Side-chain preferences of a nanobody against a CPCC domain protein

A tyrosine lies on a strand of the cysteine-rich CPCC domain-containing protein from Bacillaceae, its aromatic ring set in a site with several glutamates. This protein is the target, and the binder is a 120-residue nanobody.

Target sequence: MKTYMCPVCGYDGLEEEAYDNNFNPSYEICSCCRFEYGYSEDHNVDLGYIVIPNEMREAAFQLYRKQWIEEGAEVGHPEYYPKEFQEKGKVKQEMLIKQLKRLDLPLDNFTFLDYDS

Starting nanobody: QLQLVESGGGLVQAGGSLRLSCTASGRTFSMGWFRQGPGKEREFVARIYVGDGRTYYADSVKGRFTISRDNAKNTLYLQMNSLKSEDTAVYYCAANVRLRRIDSGRGVSWGKGTRVTVSS

Predicted structure:
Amino acid sequence: MKTYMCPVCGYDGLEEEAYDNNFNPSYEICSCCRFEYGYSEDHNVDLGYIVIPNEMREAAFQLYRKQWIEEGAEVGHPEYYPKEFQEKGKVKQEMLIKQLKRLDLPLDNFTFLDYDS
Amino acid sequence: QLQLVESGGGLVQAGGSLRLSCTASGRTFSMGWFRQGPGKEREFVARIYVGDGRTYYADSVKGRFTISRDNAKNTLYLQMNSLKSEDTAVYYCAANVRLRRIDSGRGVSWGKGTRVTVSS
């Protein structure tokens, strides 16, 4: 079955694309970072909006990712995330680095992670 | 296919209480209650995530309704207190086996519904 990448944490096991071509969210919940597409953008981060504009979506992903990593990269739904990628309820550091590299973000977004590897 | 069986609906006077139950035939990720009043669209009432027990309520029922679940029996409950005439509706149990928000309506399995009538 084809799978898709989570734009927040880089996990590549989503069952649908996070958003379609018309900015409609999948409403999928990432098993890795627990991001809820169509909800977490304006309920689990604070960018000052009640309803986040579409153009601020990437900023919401970035803020959620930063918070999630700083809190220890806890696995959101361990039964749905591969057992070999996790340890003691957290994403293994080597796997976290691989996932974040998939996101193909500007280097300054990775500076705080790449120094630890 | 996931089967959902509701029970507990009935006729009750305003200010009264009812408890709805819903038993699922298989594993679920999230479960919830929706309702459809006369001449209205189906609306979200409450949801619960099976794994961590996190709950969320529609504003219209917050403080009056309590959603809960018996994980061992795969049974969902809705305790409805301080019932009002506007709570009159067919109440539907809903469940999702995928990692998806149940209040989206997408990929949701539905029960047949149980009728609640609140007399004023």
């Amino acid at each position: 079955m084809k799978t898709y990448m989570c734009p927040v944490c880089g996990y590549d096991g989503l069952e649908e694309e996070a958003y379609d071509n018309n900015f409609n969210p999948s409403y999928e919940i990432c098993s890795c970072c627990r991001f809820e597409y169509g909800y977490s953008e304006d309920h689990n981060v604070d960018l000052g909006y009640i309803v986040i504009p579409n153009e601020m979506r990437e900023a919401a992903f970035q803020l959620y990712r930063k918070q999630w990593i700083e809190e220890g990269a806890e696995v959101g739904h361990p039964e749905y995330y591969p057992k070999e990628f996790q340890e003691k309820g957290k994403v293994k550091q080597e796997m976290l680095i691989k996932q974040l590299k998939r996101l193909d973000l500007p280097l300054d977004n990775f500076t705080f992670l790449d120094y630890d590897s | 296919q996931l089967q959902l069986v509701e029970s507990g609906g009935g006729l009750v006077q305003a200010g009264g209480s009812l408890r709805l139950s819903c038993t699922a035939s298989g594993r679920t990720f999230s479960m919830g209650w929706f309702r459809q009043g006369p001449g209205k669209e189906r609306e979200f009432v409450a949801r619960i995530y099976v794994g961590d027990g996190r709950t969320y309520y529609a504003d219209s029922v917050k403080g009056r309704f309590t959603i809960s679940r018996d994980n061992a029996k795969n049974t969902l409950y809705l305790q409805m207190n301080s019932l009002k005439s506007e709570d009159t509706a067919v109440y539907y149990c809903a469940a999702n086996v995928r990692l998806r928000r149940i209040d989206s309506g997408r990929g949701v399995s539905w029960g047949k519904g149980t009728r609640v009538t609140v007399s004023s």

Every structure and every shift in binding described here is a computational prediction, unconfirmed by experiment. Numbering runs sequentially along each chain and follows no antibody scheme. Each mutant derives from, and is compared with, the best design so far. Initially this is the starting nanobody, which cannot be placed reliably on the target, so its contacts are unknown.

The first mutant alters Arg98 and Ser104 in the binder's third complementarity-determining loop, CDR3, reversing a charge and adding a hydrophobic group. Consider this pair, R98E/S104L, which is predicted to worsen binding. Placement remains uncertain, and neither substitution can be blamed alone.

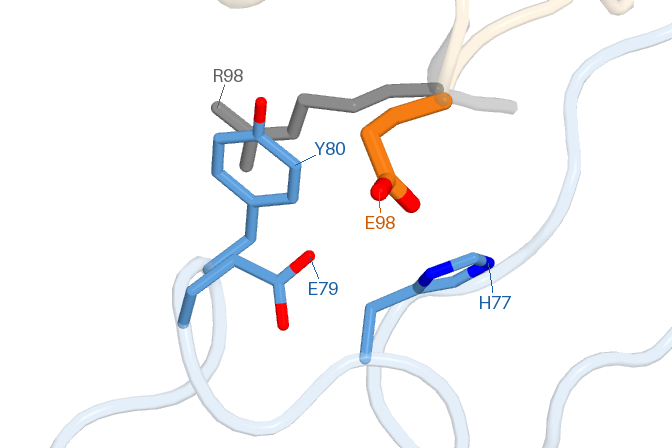
R98E near target His77, Glu79 and Tyr80, with the old binder overlaid on the new pose (old side chain gray, new orange, target residues blue). Here and below, any dashes link polar atoms that lie close in one sampled model; a bond that most other predictions lack is treated as absent in the text.

R100N trades a long, positive CDR3 side chain for a short amide. With it, the binder is expected to bind less tightly, and no dependable contacts show why.

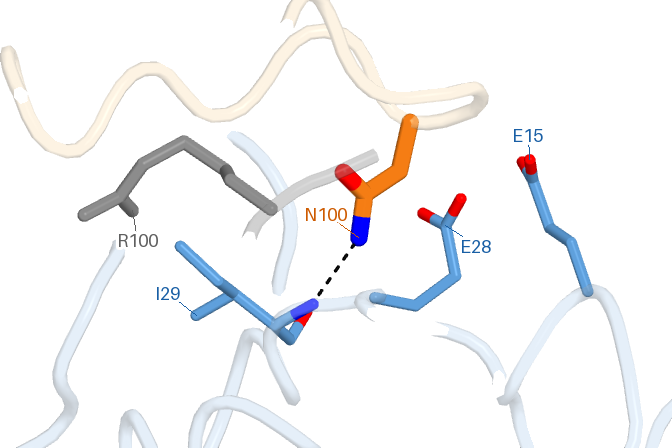
R100N near target Glu15, Glu28 and Ile29, with the old binder overlaid on the new pose.

R54G/R106W replaces arginines in the second loop, CDR2, and in CDR3 with flexible glycine and bulky tryptophan. Assuming the binder acquires both, the modelled complex is less stable. Their effects cannot be separated.

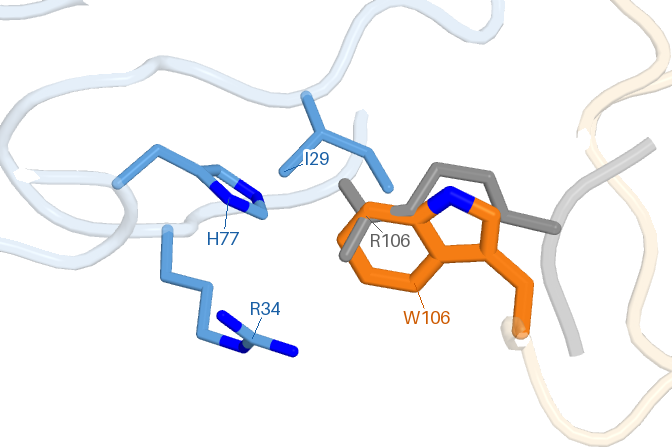
R106W near target Ile29, Arg34 and His77, with the old binder overlaid on the new pose.

Consider R100H, which puts an imidazole ring in CDR3 and is predicted to leave binding about the same. Histidine seems better tolerated here than asparagine, but it is not carried forward.

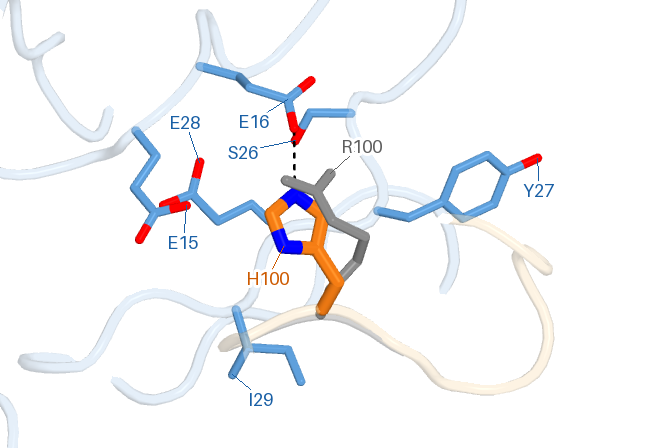
R100H with target Glu15, Glu16 and Ser26 through Ile29.

D52R turns a negative charge in CDR2 into a positive one. With this reversal, the binder is expected to bind less tightly, although its position is too uncertain to reveal a cause.

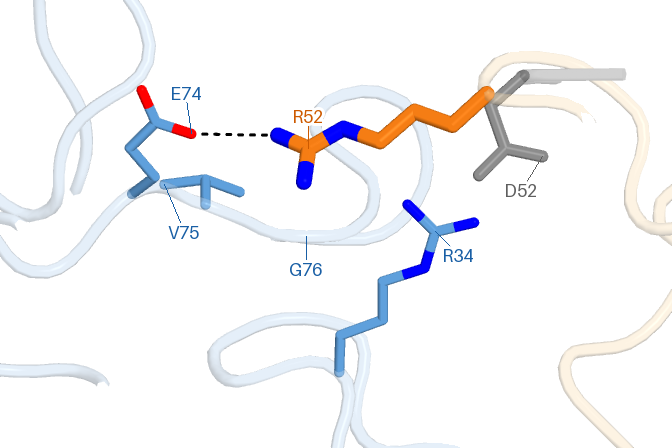
D52R with target Arg34, Glu74, Val75 and Gly76.

S104T keeps a CDR3 hydroxyl and adds a methyl branch. Assuming the binder acquires it, the complex is predicted to be less stable.

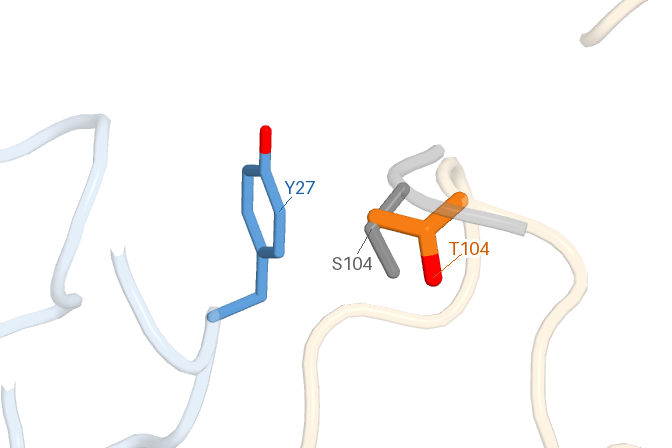
S104T with target Tyr27.

Consider S104M, which offers a longer, nonpolar chain at the same position and worsens computed binding. Together with the threonine result, this may reflect a preference for a small residue, though no reliable structure supports the idea.

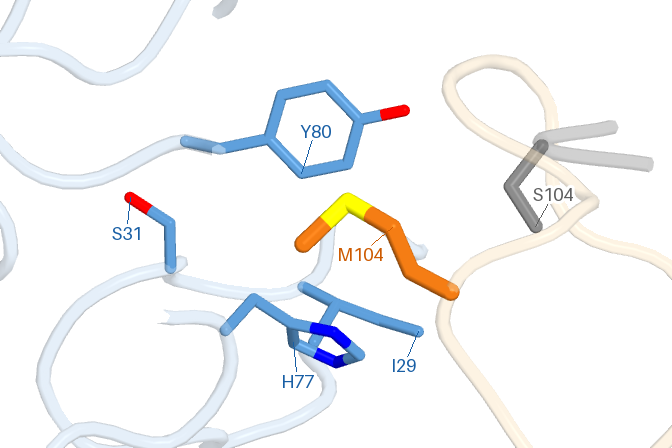
S104M near target Ile29, Ser31, His77 and Tyr80, with the old binder overlaid on the new pose.

R47I puts a branched hydrocarbon in place of the arginine at the base of CDR2. With it, the binder is expected to bind less tightly, and its placement stays unresolved.

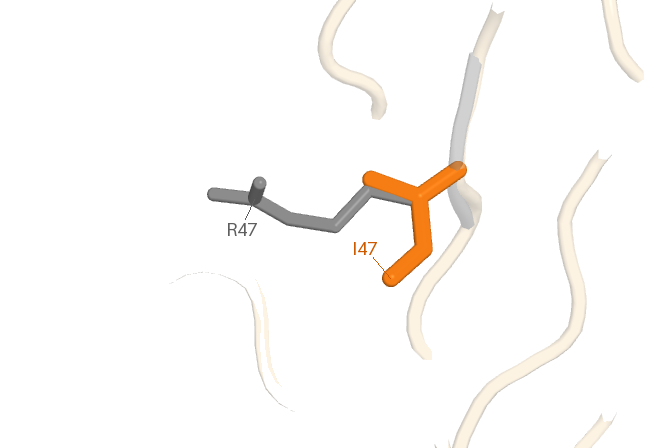
R47I, with the old binder overlaid on the new pose and no target residue near enough to draw.

D52F exchanges the CDR2 carboxylate for an aromatic ring. Assuming the binder acquires it, the modelled complex is less stable. Since arginine also fares poorly here, losing the aspartate may be the common cause.

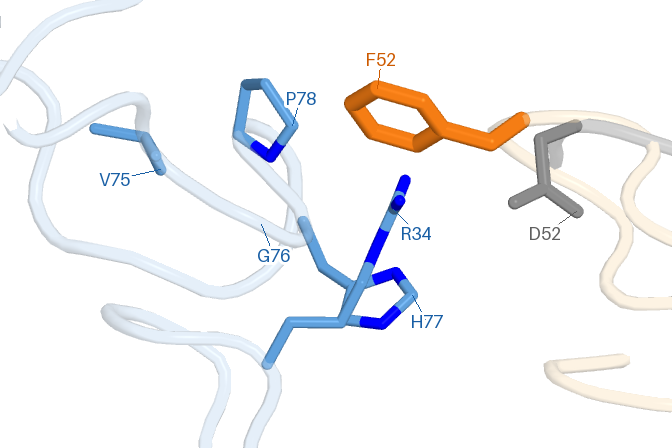
D52F with target Arg34 and Val75 through Pro78.

Consider R101V, which shortens and neutralizes a CDR3 side chain of the starting nanobody and is predicted to improve binding. The binder now adopts a well-defined position. Its Val101 forms a backbone-to-backbone hydrogen bond with target Tyr27 and rests against target Tyr27, Ile29 and Glu36. Valine favors an extended backbone, so it plausibly helps CDR3 pair with the target strand while covering nonpolar surface. This mutant becomes the best design so far.

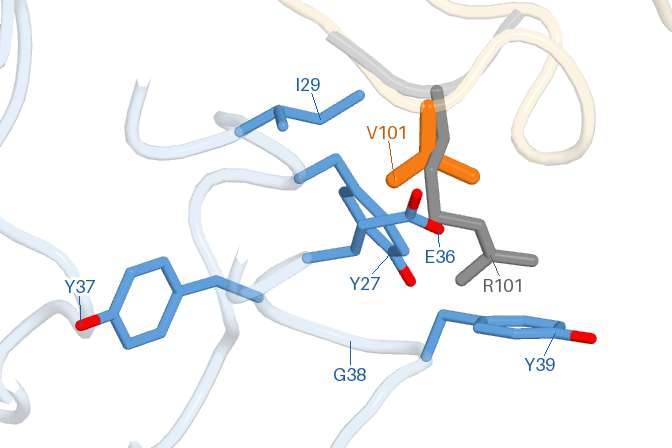
R101V with target Tyr27, Ile29 and Glu36 through Tyr39.

G51Q adds a side chain to a CDR2 glycine that only grazes target Glu79. With it, the binder is expected to bind about as tightly. The glutamine lies more fully against Glu79, but the added contact apparently earns little, and glycine stays.

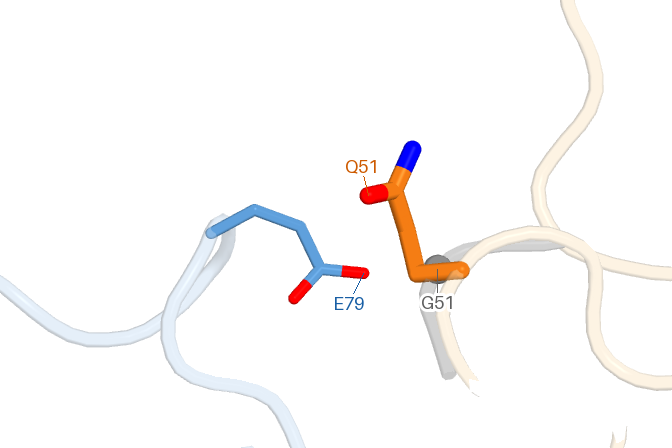
G51Q with target Glu79.

R54Y replaces a CDR2 arginine that leans on target Arg34, where two positive charges sit close together. Assuming the binder acquires it, the modelled complex is about as stable as before. The tyrosine scarcely reaches Arg34, so lost packing may offset any relief from repulsion. The binder keeps Arg54.

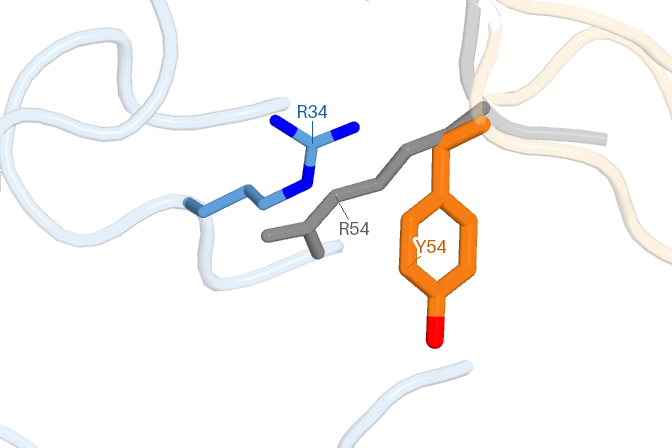
R54Y with target Arg34.

In the best design so far, binder Asp52 forms a salt bridge with target Arg34. Consider D52Y, which is predicted to worsen binding greatly. The nanobody no longer has a dependable placement. Tyrosine, like arginine and phenylalanine earlier, lacks a negative charge, suggesting that this position needs a compact, acidic partner for Arg34.

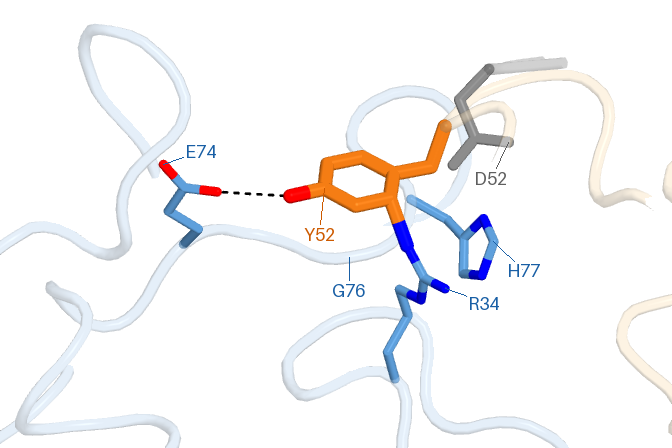
D52Y with target Arg34, Glu74, Gly76 and His77.

R100M removes a CDR3 arginine that forms salt bridges with target Glu15, Glu16 and Glu28 and lies against the last of these. With methionine, the binder is expected to bind more tightly. Its Met100 nestles against target Tyr27 and Glu28. Exposed salt bridges often repay little of the cost of shedding water, so packing may be worth more here, and the shorter asparagine tried earlier perhaps supplies neither. The substitution is kept.

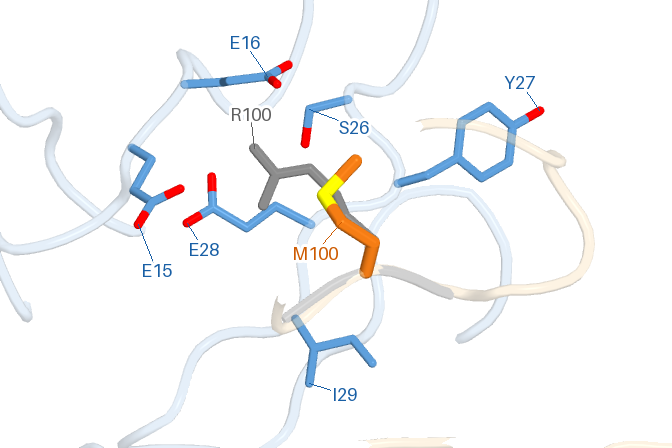
R100M with target Glu15, Glu16 and Ser26 through Ile29.

D103E lengthens by one methylene a CDR3 aspartate that has no persistent contact with the target. Assuming the binder acquires it, the complex is predicted to be more stable. Binder Glu103 just brushes target Tyr39, while Met100 loses its contact with target Tyr27. These changes do not explain the gain, but Glu103 joins Met100 and Val101 in the best design so far.

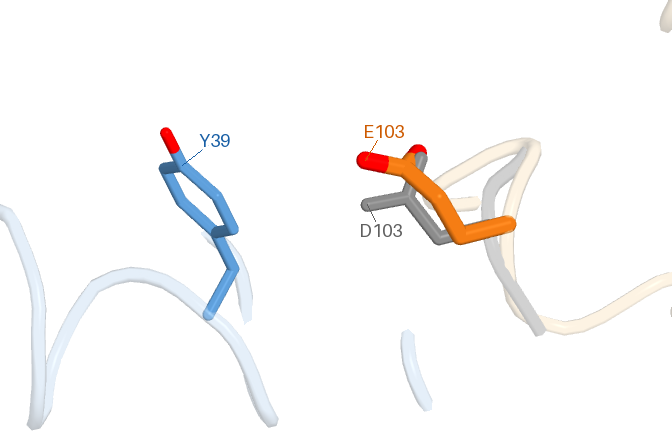
D103E with target Tyr39.

Consider E103G, which removes the side chain that brushes target Tyr39 and is predicted to worsen binding sharply. The binder's placement becomes uncertain. So faint a contact hardly accounts for the loss, and glycine may instead leave CDR3 too flexible to hold its bound shape. Glutamate is retained.

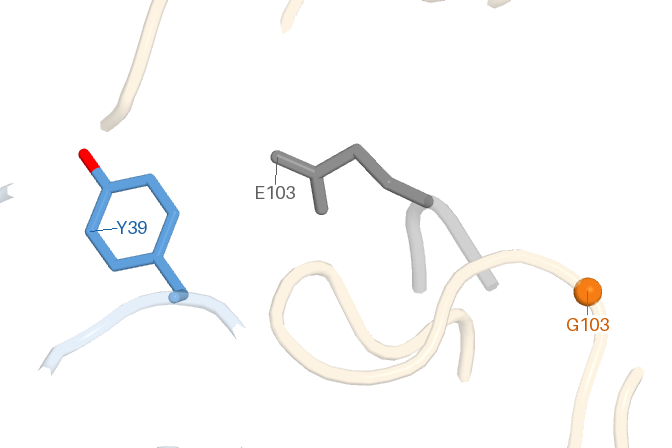
E103G near target Tyr39, with the mutant overlaid on the earlier design's pose.

Y49R/R106G alters two loops. In CDR2, Tyr49 lies against target Ile29 and His77 and hydrogen-bonds to target Glu36. In CDR3, Arg106 forms a salt bridge with target Glu16 and a hydrogen bond to the backbone of target Ser26. With both substitutions, the binder is expected to bind far less tightly, and it cannot be positioned reliably. Losing either set of interactions could be responsible, and neither substitution is kept.

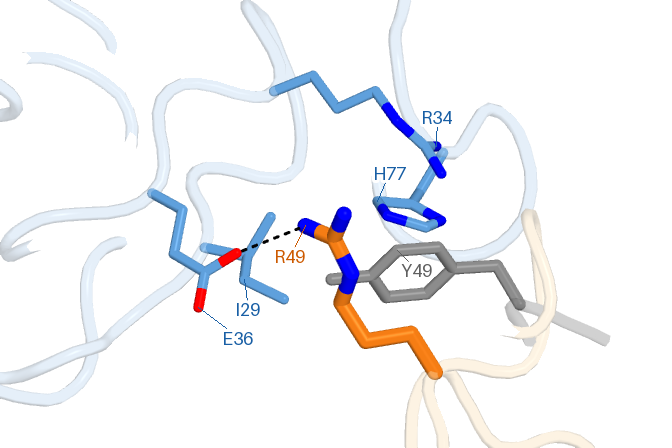
Y49R with target Ile29, Arg34, Glu36 and His77.

At this stage binder Met100 touches only target Glu28, while binder Arg106 still holds target Glu16 and Ser26. Assuming the binder acquires M100F/R106K, the modelled complex is more stable. Phe100 spreads across target Glu15, Glu16, Ser26, Tyr27 and Glu28, and Lys106 preserves both interactions of the arginine, although binder Arg98 loses a salt bridge with Glu16. The broad ring is a plausible source of the gain, which would also fit the tolerance of histidine at position 100, but neither substitution is tested alone. Both are carried forward.

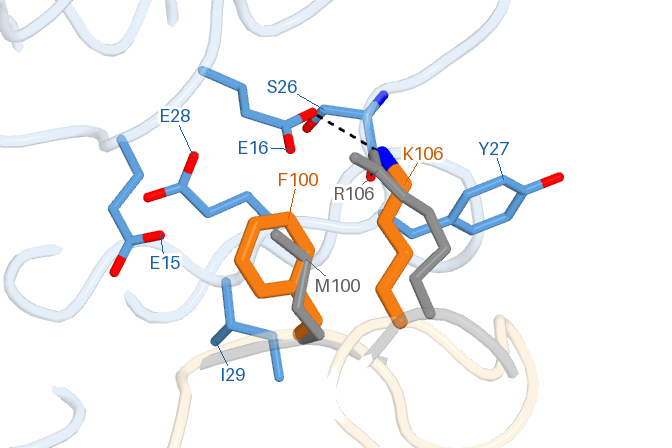
M100F/R106K with target Glu15, Glu16 and Ser26 through Ile29.

This last mutant is the best design overall and differs from the start by R100F/R101V/D103E/R106K. It is predicted to bind far better than the starting nanobody, and its interface is modelled with confidence.

Final nanobody: QLQLVESGGGLVQAGGSLRLSCTASGRTFSMGWFRQGPGKEREFVARIYVGDGRTYYADSVKGRFTISRDNAKNTLYLQMNSLKSEDTAVYYCAANVRLFVIESGKGVSWGKGTRVTVSS

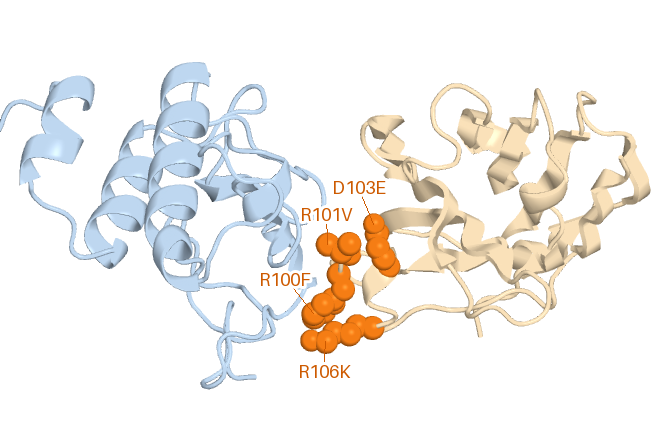
The whole final complex, with the target pale blue, the binder pale orange and side chains that differ from the start as orange spheres.

Against this target, the predictions favor a CDR3 that pairs with the target strand, through backbone hydrogen bonds from binder Leu99 and Val101 to target Ile29 and Tyr27, respectively. They favor a compact, branched hydrophobe at position 101 and a large nonpolar side chain at 100, despite the surrounding glutamates. Binder aromatics extend the interface: Phe29 and Tyr49 cover target Ile29 and His77, and Tyr56 meets target Tyr39.

Around this core, the favored design matches charges. Binder Asp52 pairs with target Arg34, while binder Arg47, Arg98 and Lys106 pair with target Glu36, Glu15 and Glu16, respectively. Glutamate is preferred at 103, and serine, which rests on target Tyr27, at 104. The predictions argue against replacing Asp52 with a bulky or positive residue, putting glycine at 103, or removing Tyr49 together with the positive charge at 106. On the weaker evidence of the poorly placed starting nanobody, they also discourage enlarging Ser104 or making position 47 hydrophobic.